The target, a DUF6894 family protein from Hyphomicrobiales: MPRYYFNLVRSGEILPDSEGVDAPDDAAARRAAGDVIEEFRTLLSSQEREWEGWQLEIVDETGRVVAIIPLPKDCS

The starting binder, a nanobody: QVQLVESGGGSVQAGGSLRLSCAASGNVSIISQMGWFRQGPGKEREGVASIIILLGVTYYTDSVKGRFTISQDNAKNTIYLQMNSLKPEDTAMYFCAGELGISFRGPRPDLMDYWGRGTQVTVSS

Predicted starting complex, target first:
Amino acid sequence: MPRYYFNLVRSGEILPDSEGVDAPDDAAARRAAGDVIEEFRTLLSSQEREWEGWQLEIVDETGRVVAIIPLPKDCS
Amino acid sequence: QVQLVESGGGSVQAGGSLRLSCAASGNVSIISQMGWFRQGPGKEREGVASIIILLGVTYYTDSVKGRFTISQDNAKNTIYLQMNSLKPEDTAMYFCAGELGISFRGPRPDLMDYWGRGTQVTVSS
């Protein structure tokens, strides 16, 4: 099963995903990324943290960029 | 190379408090997430708390929520663990660790790239 990584990226900065997720295809990886974004948004909101300017970058294990998803601005 | 040095361990009675420090040195800019782990006698090393350095986002294992607080002073390349309302069950060797990447679901010992030597915390009844 292919492995995908959800890196957090911002101009000049990368927080690489150390864990990754196994997903059968790119569409499944995008759905998994949506779940990660929602969980992380809830955590940020509860801690009054912001991720303005950050994006989630989905890459496969060969380094192919599947998608770059802007993160929601509203972390209230 | 990154070196991690813990301090602040010791012995305290139940209900007491301790503050651990972990100073990072070397090429510290490569570290994306730092955390505290602990290992009690005969137990596996477990995650206690972590912080994503650039975002300030924290994670806590359930057994310490509300009692322990992780924080950072980026000017000193140092993280802290304030441990309040200590219990005998908190007795363990506490380790500072750092990873080159991040983990969205909290600290995982198998993903850490650098480890400190540990500092002993003993909570007596």
């Amino acid at each position: 099963m292919p492995r995908y990584y959800f890196n957090l990226v911002r101009s000049g900065e990368i927080l690489p995903d150390s864990e990754g997720v196994d997903a059968p295809d790119d569409a499944a990886a995008r759905r998994a990324a949506g779940d990660v974004i929602e969980e992380f948004r809830t955590l940020l909101s509860s801690q009054e943290r912001e991720w303005e300017g950050w994006q989630l970058e989905i890459v496969d294990e060969t380094g192919r960029v599947v998608a770059i998803i802007p993160l929601p601005k509203d972390c209230s | 190379q990154v070196q991690l040095v813990e301090s602040g361990g010791g012995s305290v009675q139940a209900g007491g408090s301790l503050r651990l420090s972990c100073a990072a040195s070397g090429n510290v800019s490569i570290i994306s997430q730092m955390g505290w782990f602990r290992q009690g006698p005969g137990k596996e090393r477990e995650g206690v708390a972590s912080i994503i350095i650039l975002l300030g986002v924290t994670y806590y294992t359930d057994s310490v929520k509300g009692r322990f607080t992780i924080s950072q002073d980026n000017a000193k390349n140092t993280i802290y663990l304030q441990m309040n309302s200590l219990k005998p069950e908190d007795t363990a060797m506490y380790f500072c660790a750092g990873e080159l990447g991040i983990s969205f679901r909290g600290p995982r010992p198998d993903l850490m790239d650098y480890w400190g030597r540990g500092t002993q915390v003993t909570v007596s009844s």

The site on the target combines helix residues (Val36, Phe40, Leu43, Leu44, Gln47), strand residues (Phe6, Asn7, Leu8, Glu13, Leu15, Leu56) and loop residues (Pro16 to Glu19, Arg49, Glu50, Trp51, Trp54). The starting nanobody meets it with CDR2, around positions 52 to 58, and CDR3, around 99 to 111. Numbering runs sequentially along each chain and follows no antibody scheme. All structures and binding outcomes here are computer predictions, with nothing measured. Each candidate is made from, and compared with, the best design so far, called the parent.

The first candidate, E99Q/F104Y, is predicted to bind better and becomes the parent. In CDR3, Tyr104 keeps the old phenylalanine's contacts with the target's Phe6, Leu8, Asp17, Val36 and Phe40, and adds a hydrogen bond to the Phe6 backbone. Gln99 loses the glutamate's hydrogen bond to the target's Ser18. A hydroxyl that finds a partner at the edge of a greasy pocket is a plausible source of the gain, though the two edits are not tested separately.

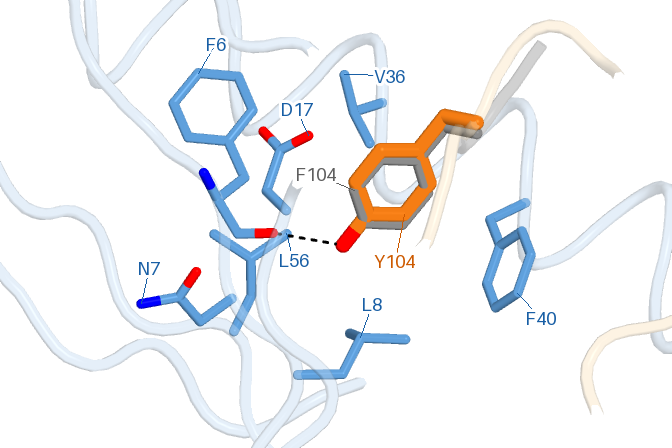
F104Y is shown with the old side chain in gray, the new one in orange, and target residues including Phe6, Leu8, Val36 and Phe40 in blue. The close-ups each come from a single predicted structure, whose polar contacts are dashed; a bond that most other predictions lack is treated as absent in the text.

With T58P/Y104E/R105D, predicted affinity is far lower, and the parent stays. The model cannot place this binder reliably, so only the old contacts offer clues. Thr58 in CDR2 hydrogen-bonds to the target's Gln47, and proline lacks both its hydroxyl and its backbone NH. Glu104 would bring charge into a hydrophobic pocket, and Asp105 would turn the parent's salt bridge with the target's Glu19 into repulsion. Any of these could be responsible.

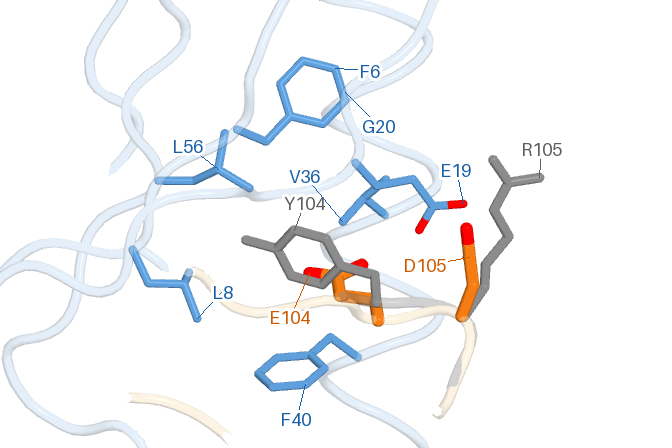
Y104E and R105D are laid onto the parent's pose, near the target's Phe6, Leu8, Glu19 and Phe40.

G56S is predicted to strengthen binding and is carried forward. The CDR2 glycine offers the target's Arg49 only a backbone hydrogen bond. Serine preserves that bond and also rests against the arginine, so the benefit probably comes from a little extra contact that leaves the backbone interaction intact.

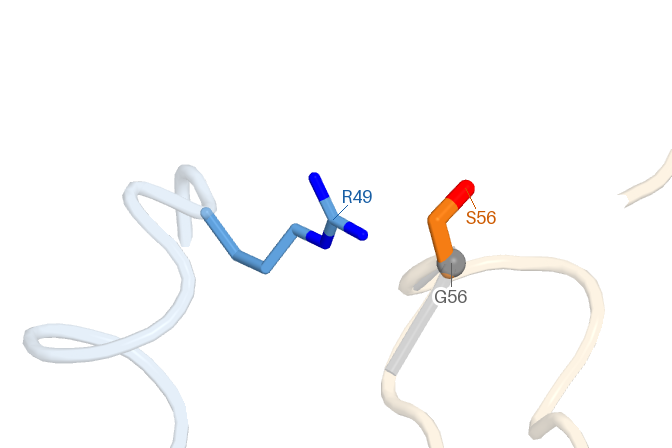
G56S is shown beside the target's Arg49.

L55W/Q99T/R105K is predicted to bind much worse and is dropped. In CDR2, Leu55 lies against the target's Phe40 and Trp54. Tryptophan keeps Trp54 and reaches Leu8, Leu15, Leu44 and Arg49, but leaves Phe40. Meanwhile the binder's Ile52 also loses Phe40, and its Ser56 loses Arg49. Thr99 bonds to the target's Ser18, while Lys105 touches Glu19 without the former salt bridge. The large ring may displace its neighbours, costing more than its new contacts return.

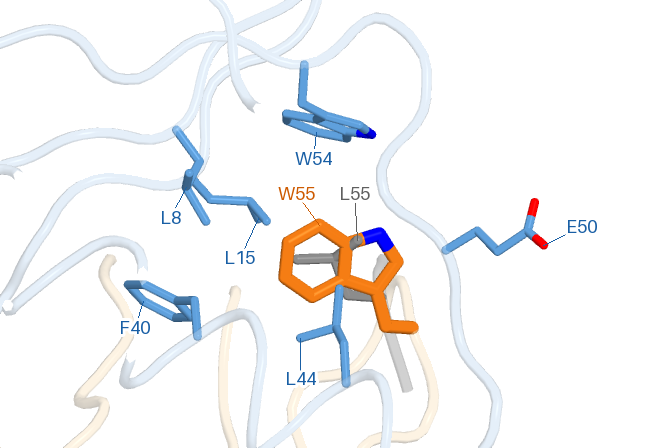
L55W is shown among the target's Leu8, Leu15, Phe40, Leu44 and Trp54.

L100K leaves predicted affinity about the same, and the parent is retained. Leucine and lysine alike only graze the target's Pro16. This CDR3 side chain seems to contribute too little to the interface for its charge to matter.

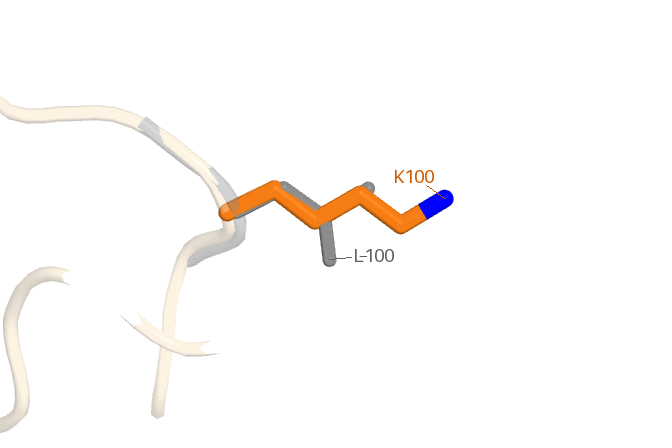
L100K is shown, with no target residue close enough to be drawn.

Q33E/L54A/P109V is predicted to improve binding, and all three edits pass into the parent. Neither position 33 in CDR1 nor 109 in CDR3 holds a lasting contact with the target, before or after. Ala54 in CDR2 still touches the target's Leu15 and Trp54, as leucine did. Elsewhere, the binder's Leu55 gains Leu44 and Trp51, and its Ser103 gains a hydrogen bond to Glu19. A smaller residue at 54 may let CDR2 settle more closely, but the other edits could act indirectly on loop shape.

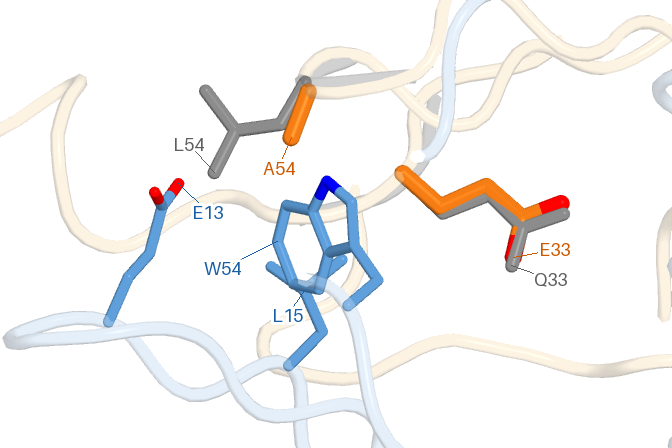
L54A and Q33E are shown with the target's Glu13, Leu15 and Trp54.

G101Q/S103A is predicted to weaken binding sharply and is set aside. Both edits face the target's loop from Pro16 to Glu19. Gln101 lies along Pro16, Asp17 and Ser18, but forfeits the glycine's backbone hydrogen bond to Ser18. Ala103 has no hydroxyl with which to bond to Glu19. This stretch of CDR3 appears to depend more on well-placed hydrogen bonds than on added surface.

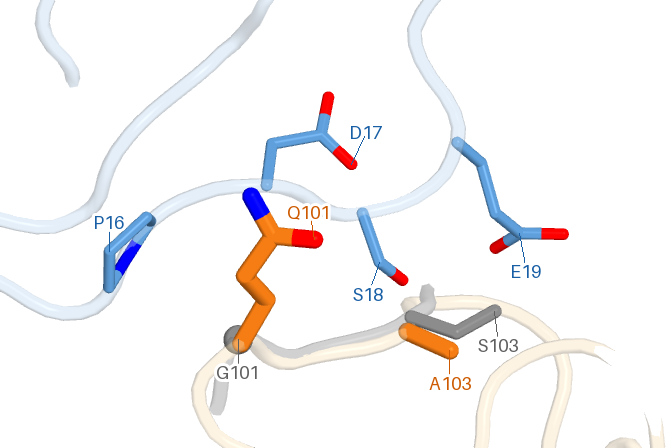
G101Q and S103A are shown along the target's Pro16, Asp17, Ser18 and Glu19.

Predicted affinity is lower for T58Y/R105N, which is not kept. Tyr58 retains the backbone hydrogen bond to the target's Gln47, but trades threonine's side-chain bond for simple contact. Position 105, by now only brushing the target's Glu19, does the same as asparagine. The binder's Leu55 loses Leu44 and Trp51, and its Ser103 loses Glu19, so the cost may be spread across both loops.

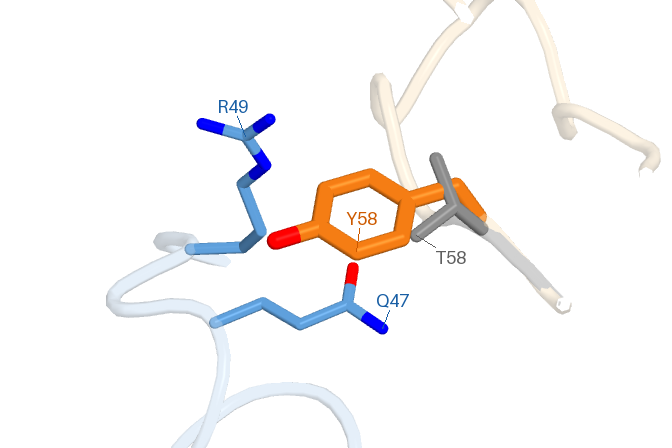
T58Y is shown beside the target's Gln47 and Arg49.

S32T/S56R/R105Q is also predicted to bind worse, leaving the parent in place. Thr32 in CDR1 makes firmer contact with the target's Leu15 than serine does, and Gln105 falls out of contact. Arg56 keeps serine's interactions with the target's Arg49 but sets one positive charge beside another, a likely penalty. The binder's Leu55 and Ser103 lose the same partners as in the previous candidate.

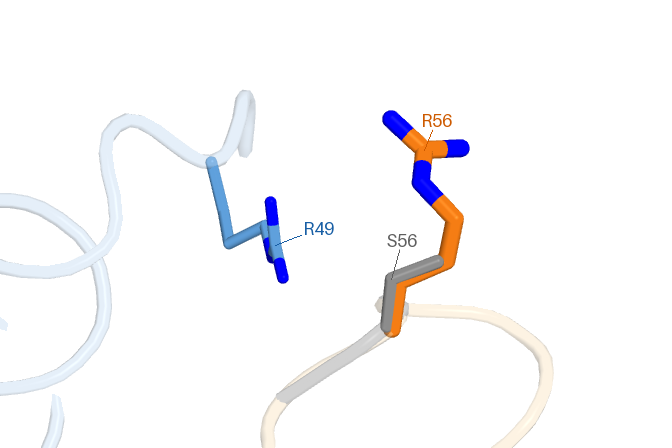
S56R is shown next to the target's Arg49.

For I102Y/Y104L, predicted affinity is much lower, and the pair is discarded. In CDR3, Ile102 covers the target's Leu8 and Leu15 while its backbone pairs with Pro16 and Ser18. Tyr102 keeps all this, adds contact with Pro16 and Asp17, and takes over the hydrogen bond to the Phe6 backbone. Leu104, however, reaches only Phe40, giving up Phe6, Leu8 and Val36. Moving the tyrosine apparently recovers its hydrogen bond without refilling its pocket.

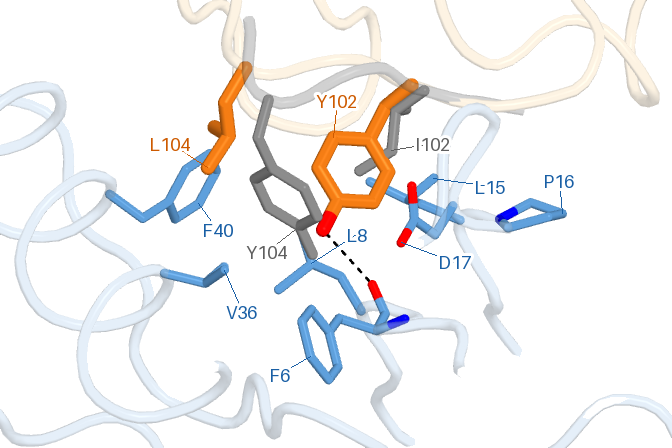
I102Y and Y104L are shown among the target's Phe6, Leu8, Leu15, Pro16, Val36 and Phe40.

A54Y is predicted to impair binding severely, so alanine stays. Despite its size, the tyrosine touches less of the target, keeping Leu15 but losing Trp54. The binder's Leu55 also lets go of Leu44, and its Ser103 of Glu19. Since both leucine and alanine at 54 reach the target's Trp54, the likely problem is a broad, rigid ring that cannot fit the same space.

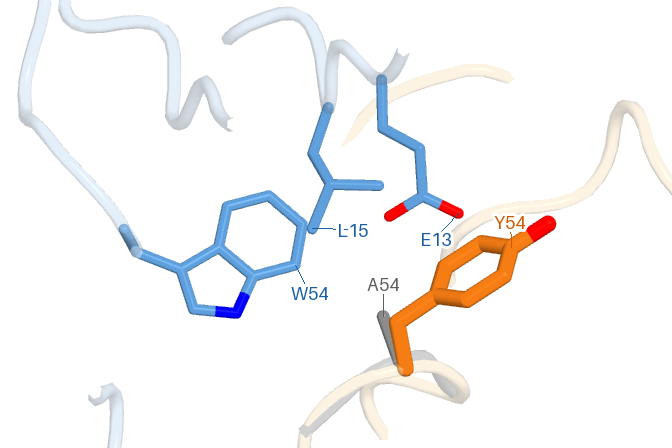
A54Y is shown near the target's Glu13, Leu15 and Trp54.

The candidate S32K/L55I/G101D is predicted to bind far worse and goes no further. Lys32 stays at the fringe, skimming the target's Ile14 and Leu15. Of Leu55's target partners, Phe40, Leu44, Trp51 and Trp54, isoleucine retains only Trp54, perhaps because it branches closer to the backbone. Asp101, like the glutamine before it, touches the target's loop but loses the backbone bond to Ser18. The changes at 55 and 101 are both credible causes.

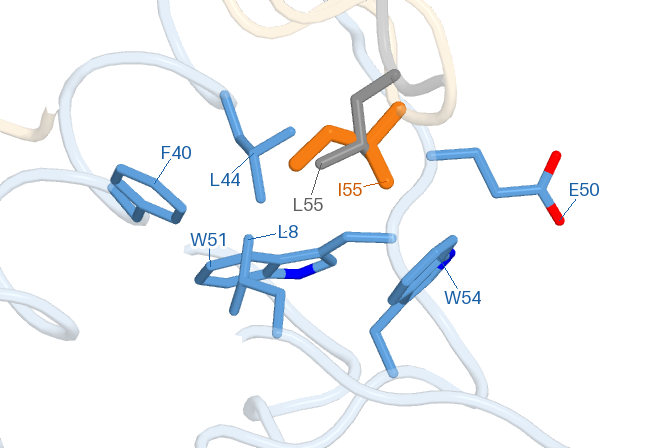
L55I is shown with the target's Phe40, Leu44, Trp51 and Trp54.

With V57W, predicted affinity is far lower, and the parent keeps its valine. Val57 in CDR2 sits against Phe40, Leu43 and Leu44 on the target's helix. Tryptophan exchanges Leu43 for Trp51, while the binder's Ile52 loses Phe40 and its Leu55 loses both Phe40 and Leu44. These binder residues share one hydrophobic patch, and enlarging one seems to crowd out the others.

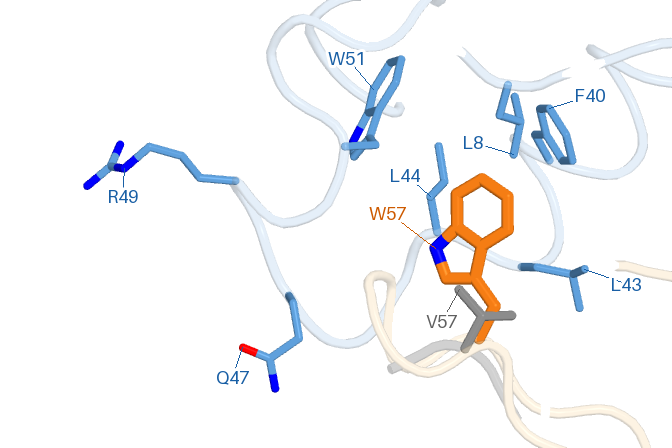
V57W is shown against the target's Phe40, Leu43, Leu44 and Trp51.

S56G/I102F/Y104L is predicted to weaken binding greatly and is rejected. Gly56 undoes an earlier gain, keeping only the backbone bond to the target's Arg49. Phe102 preserves the backbone pairing and spreads onto Pro16 and Asp17, but Leu104 again touches only Phe40, and neither bonds to Phe6. Both candidates with Leu104 also carry a ring at 102, so an underfilled pocket cannot be distinguished from crowding by that ring.

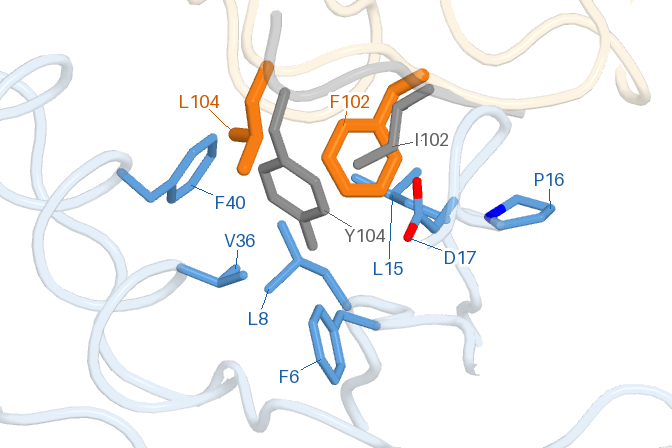
I102F and Y104L are shown with the target's Phe6, Leu8, Leu15, Asp17, Val36 and Phe40.

L55Y is predicted to bind much worse, and leucine remains. No trustworthy pose emerges, so the tyrosine's contacts are unknown. This lone edit does show that position 55 is sensitive. Together with the tryptophan and isoleucine candidates, it suggests that the space among the target's Phe40, Leu44, Trp51 and Trp54 calls for leucine's particular shape.

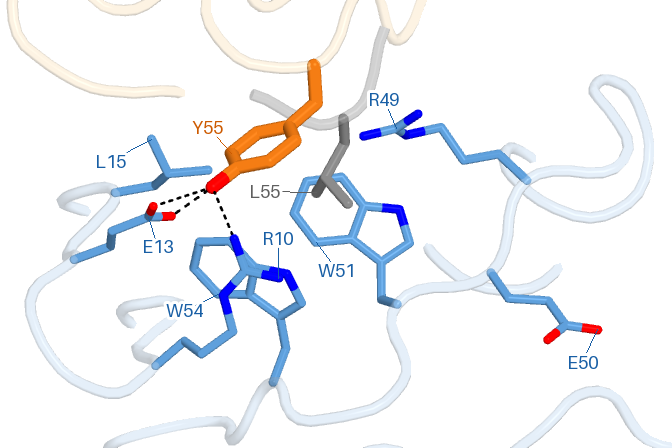
L55Y is shown with target residues including Leu15, Arg49, Trp51 and Trp54.

T58I/S103N is predicted to impair binding and is not adopted. Isoleucine branches as threonine does but has no hydroxyl, and keeps only the backbone bond to the target's Gln47. Asn103, though polar, fails to reproduce serine's bond to the target's Glu19. Either loss could matter, and a new bond from the binder's Gln99 to Ser18 evidently does not compensate.

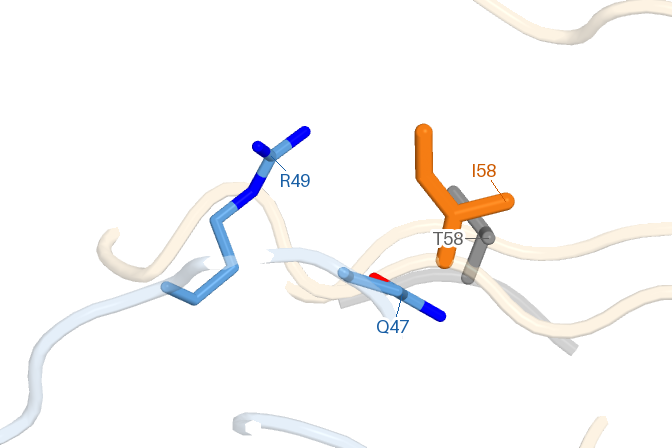
T58I is shown near the target's Gln47 and Arg49.

Q99Y is predicted to bind worse, so glutamine is retained. Where Gln99 hardly meets the target's Ser18, tyrosine presses against it. The binder's Gly101 and Ile102 each lose a backbone bond to Ser18, and its Ser103 loses Glu19. The ring probably pries CDR3 away from the target's loop.

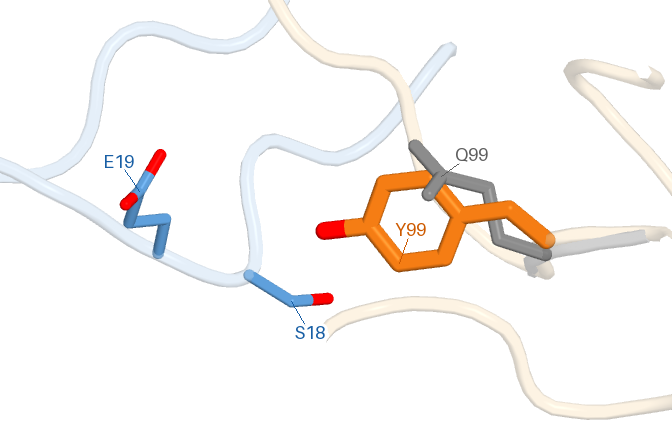
Q99Y is shown beside the target's Ser18 and Glu19.

T58H/R108E lowers predicted affinity, and the parent stands. His58 maintains both the backbone and side-chain bonds to the target's Gln47 and adds contact with it. In CDR3, Glu108 gives up arginine's salt bridge to the target's Glu19 and has no stable partner. The charge reversal is the more obvious suspect, but the binder's Leu55 also loses Leu44 and Trp51, so histidine may share the responsibility.

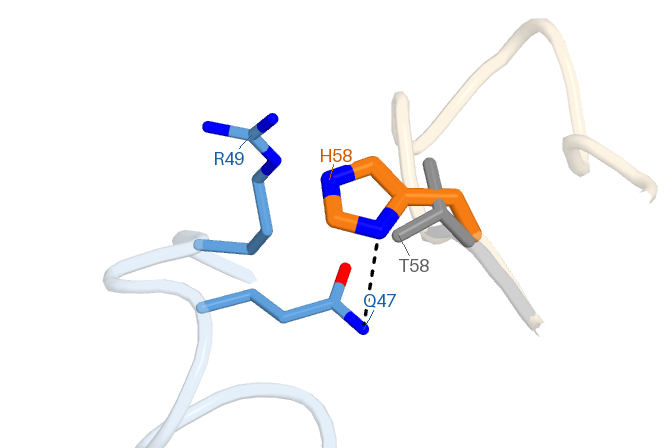
T58H is shown with the target's Gln47 and Arg49.

The best design overall carries Q33E/L54A/G56S/E99Q/F104Y/P109V. Its interface is modelled with confidence, and it is predicted to bind far better than the starting nanobody.

Its sequence: QVQLVESGGGSVQAGGSLRLSCAASGNVSIISEMGWFRQGPGKEREGVASIIIALSVTYYTDSVKGRFTISQDNAKNTIYLQMNSLKPEDTAMYFCAGQLGISYRGPRVDLMDYWGRGTQVTVSS

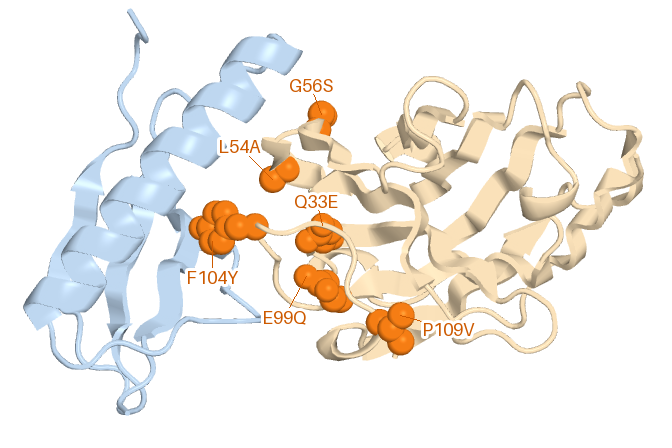
The final complex is shown with the target in pale blue, the binder in pale orange, and side chains that differ from the start as orange spheres.

On the CDR2 side, the predictions favor modestly sized hydrophobic side chains sharing the target's surface around Phe40, Leu43, Leu44, Trp51 and Trp54. Ile52, Leu55 and Val57 fill that role, with a small Ala54 beside them. At the polar rim, the binder's Ser56 suits the target's Arg49, and its Thr58 hydrogen-bonds to Gln47.

In CDR3, they favor Tyr104, with its ring among the target's Phe6, Leu8, Val36 and Phe40 and a hydrogen bond to the Phe6 backbone. The binder's Gly101 and Ile102 hold the target's Pro16 and Ser18 through backbone bonds, while Ser103 and Arg108 supply a hydrogen bond donor and a positive charge for Glu19. Position 100 accepts leucine or lysine.

The clearest things to avoid are aromatic rings at binder positions 54, 55, 57 and 99. Combined edits also argue, less firmly, against a side chain at 101, leucine or glutamate at 104, positive charge beside the target's Arg49 and negative charge facing its Glu19. In these predictions, a new contact pays off when the neighbouring residues keep theirs.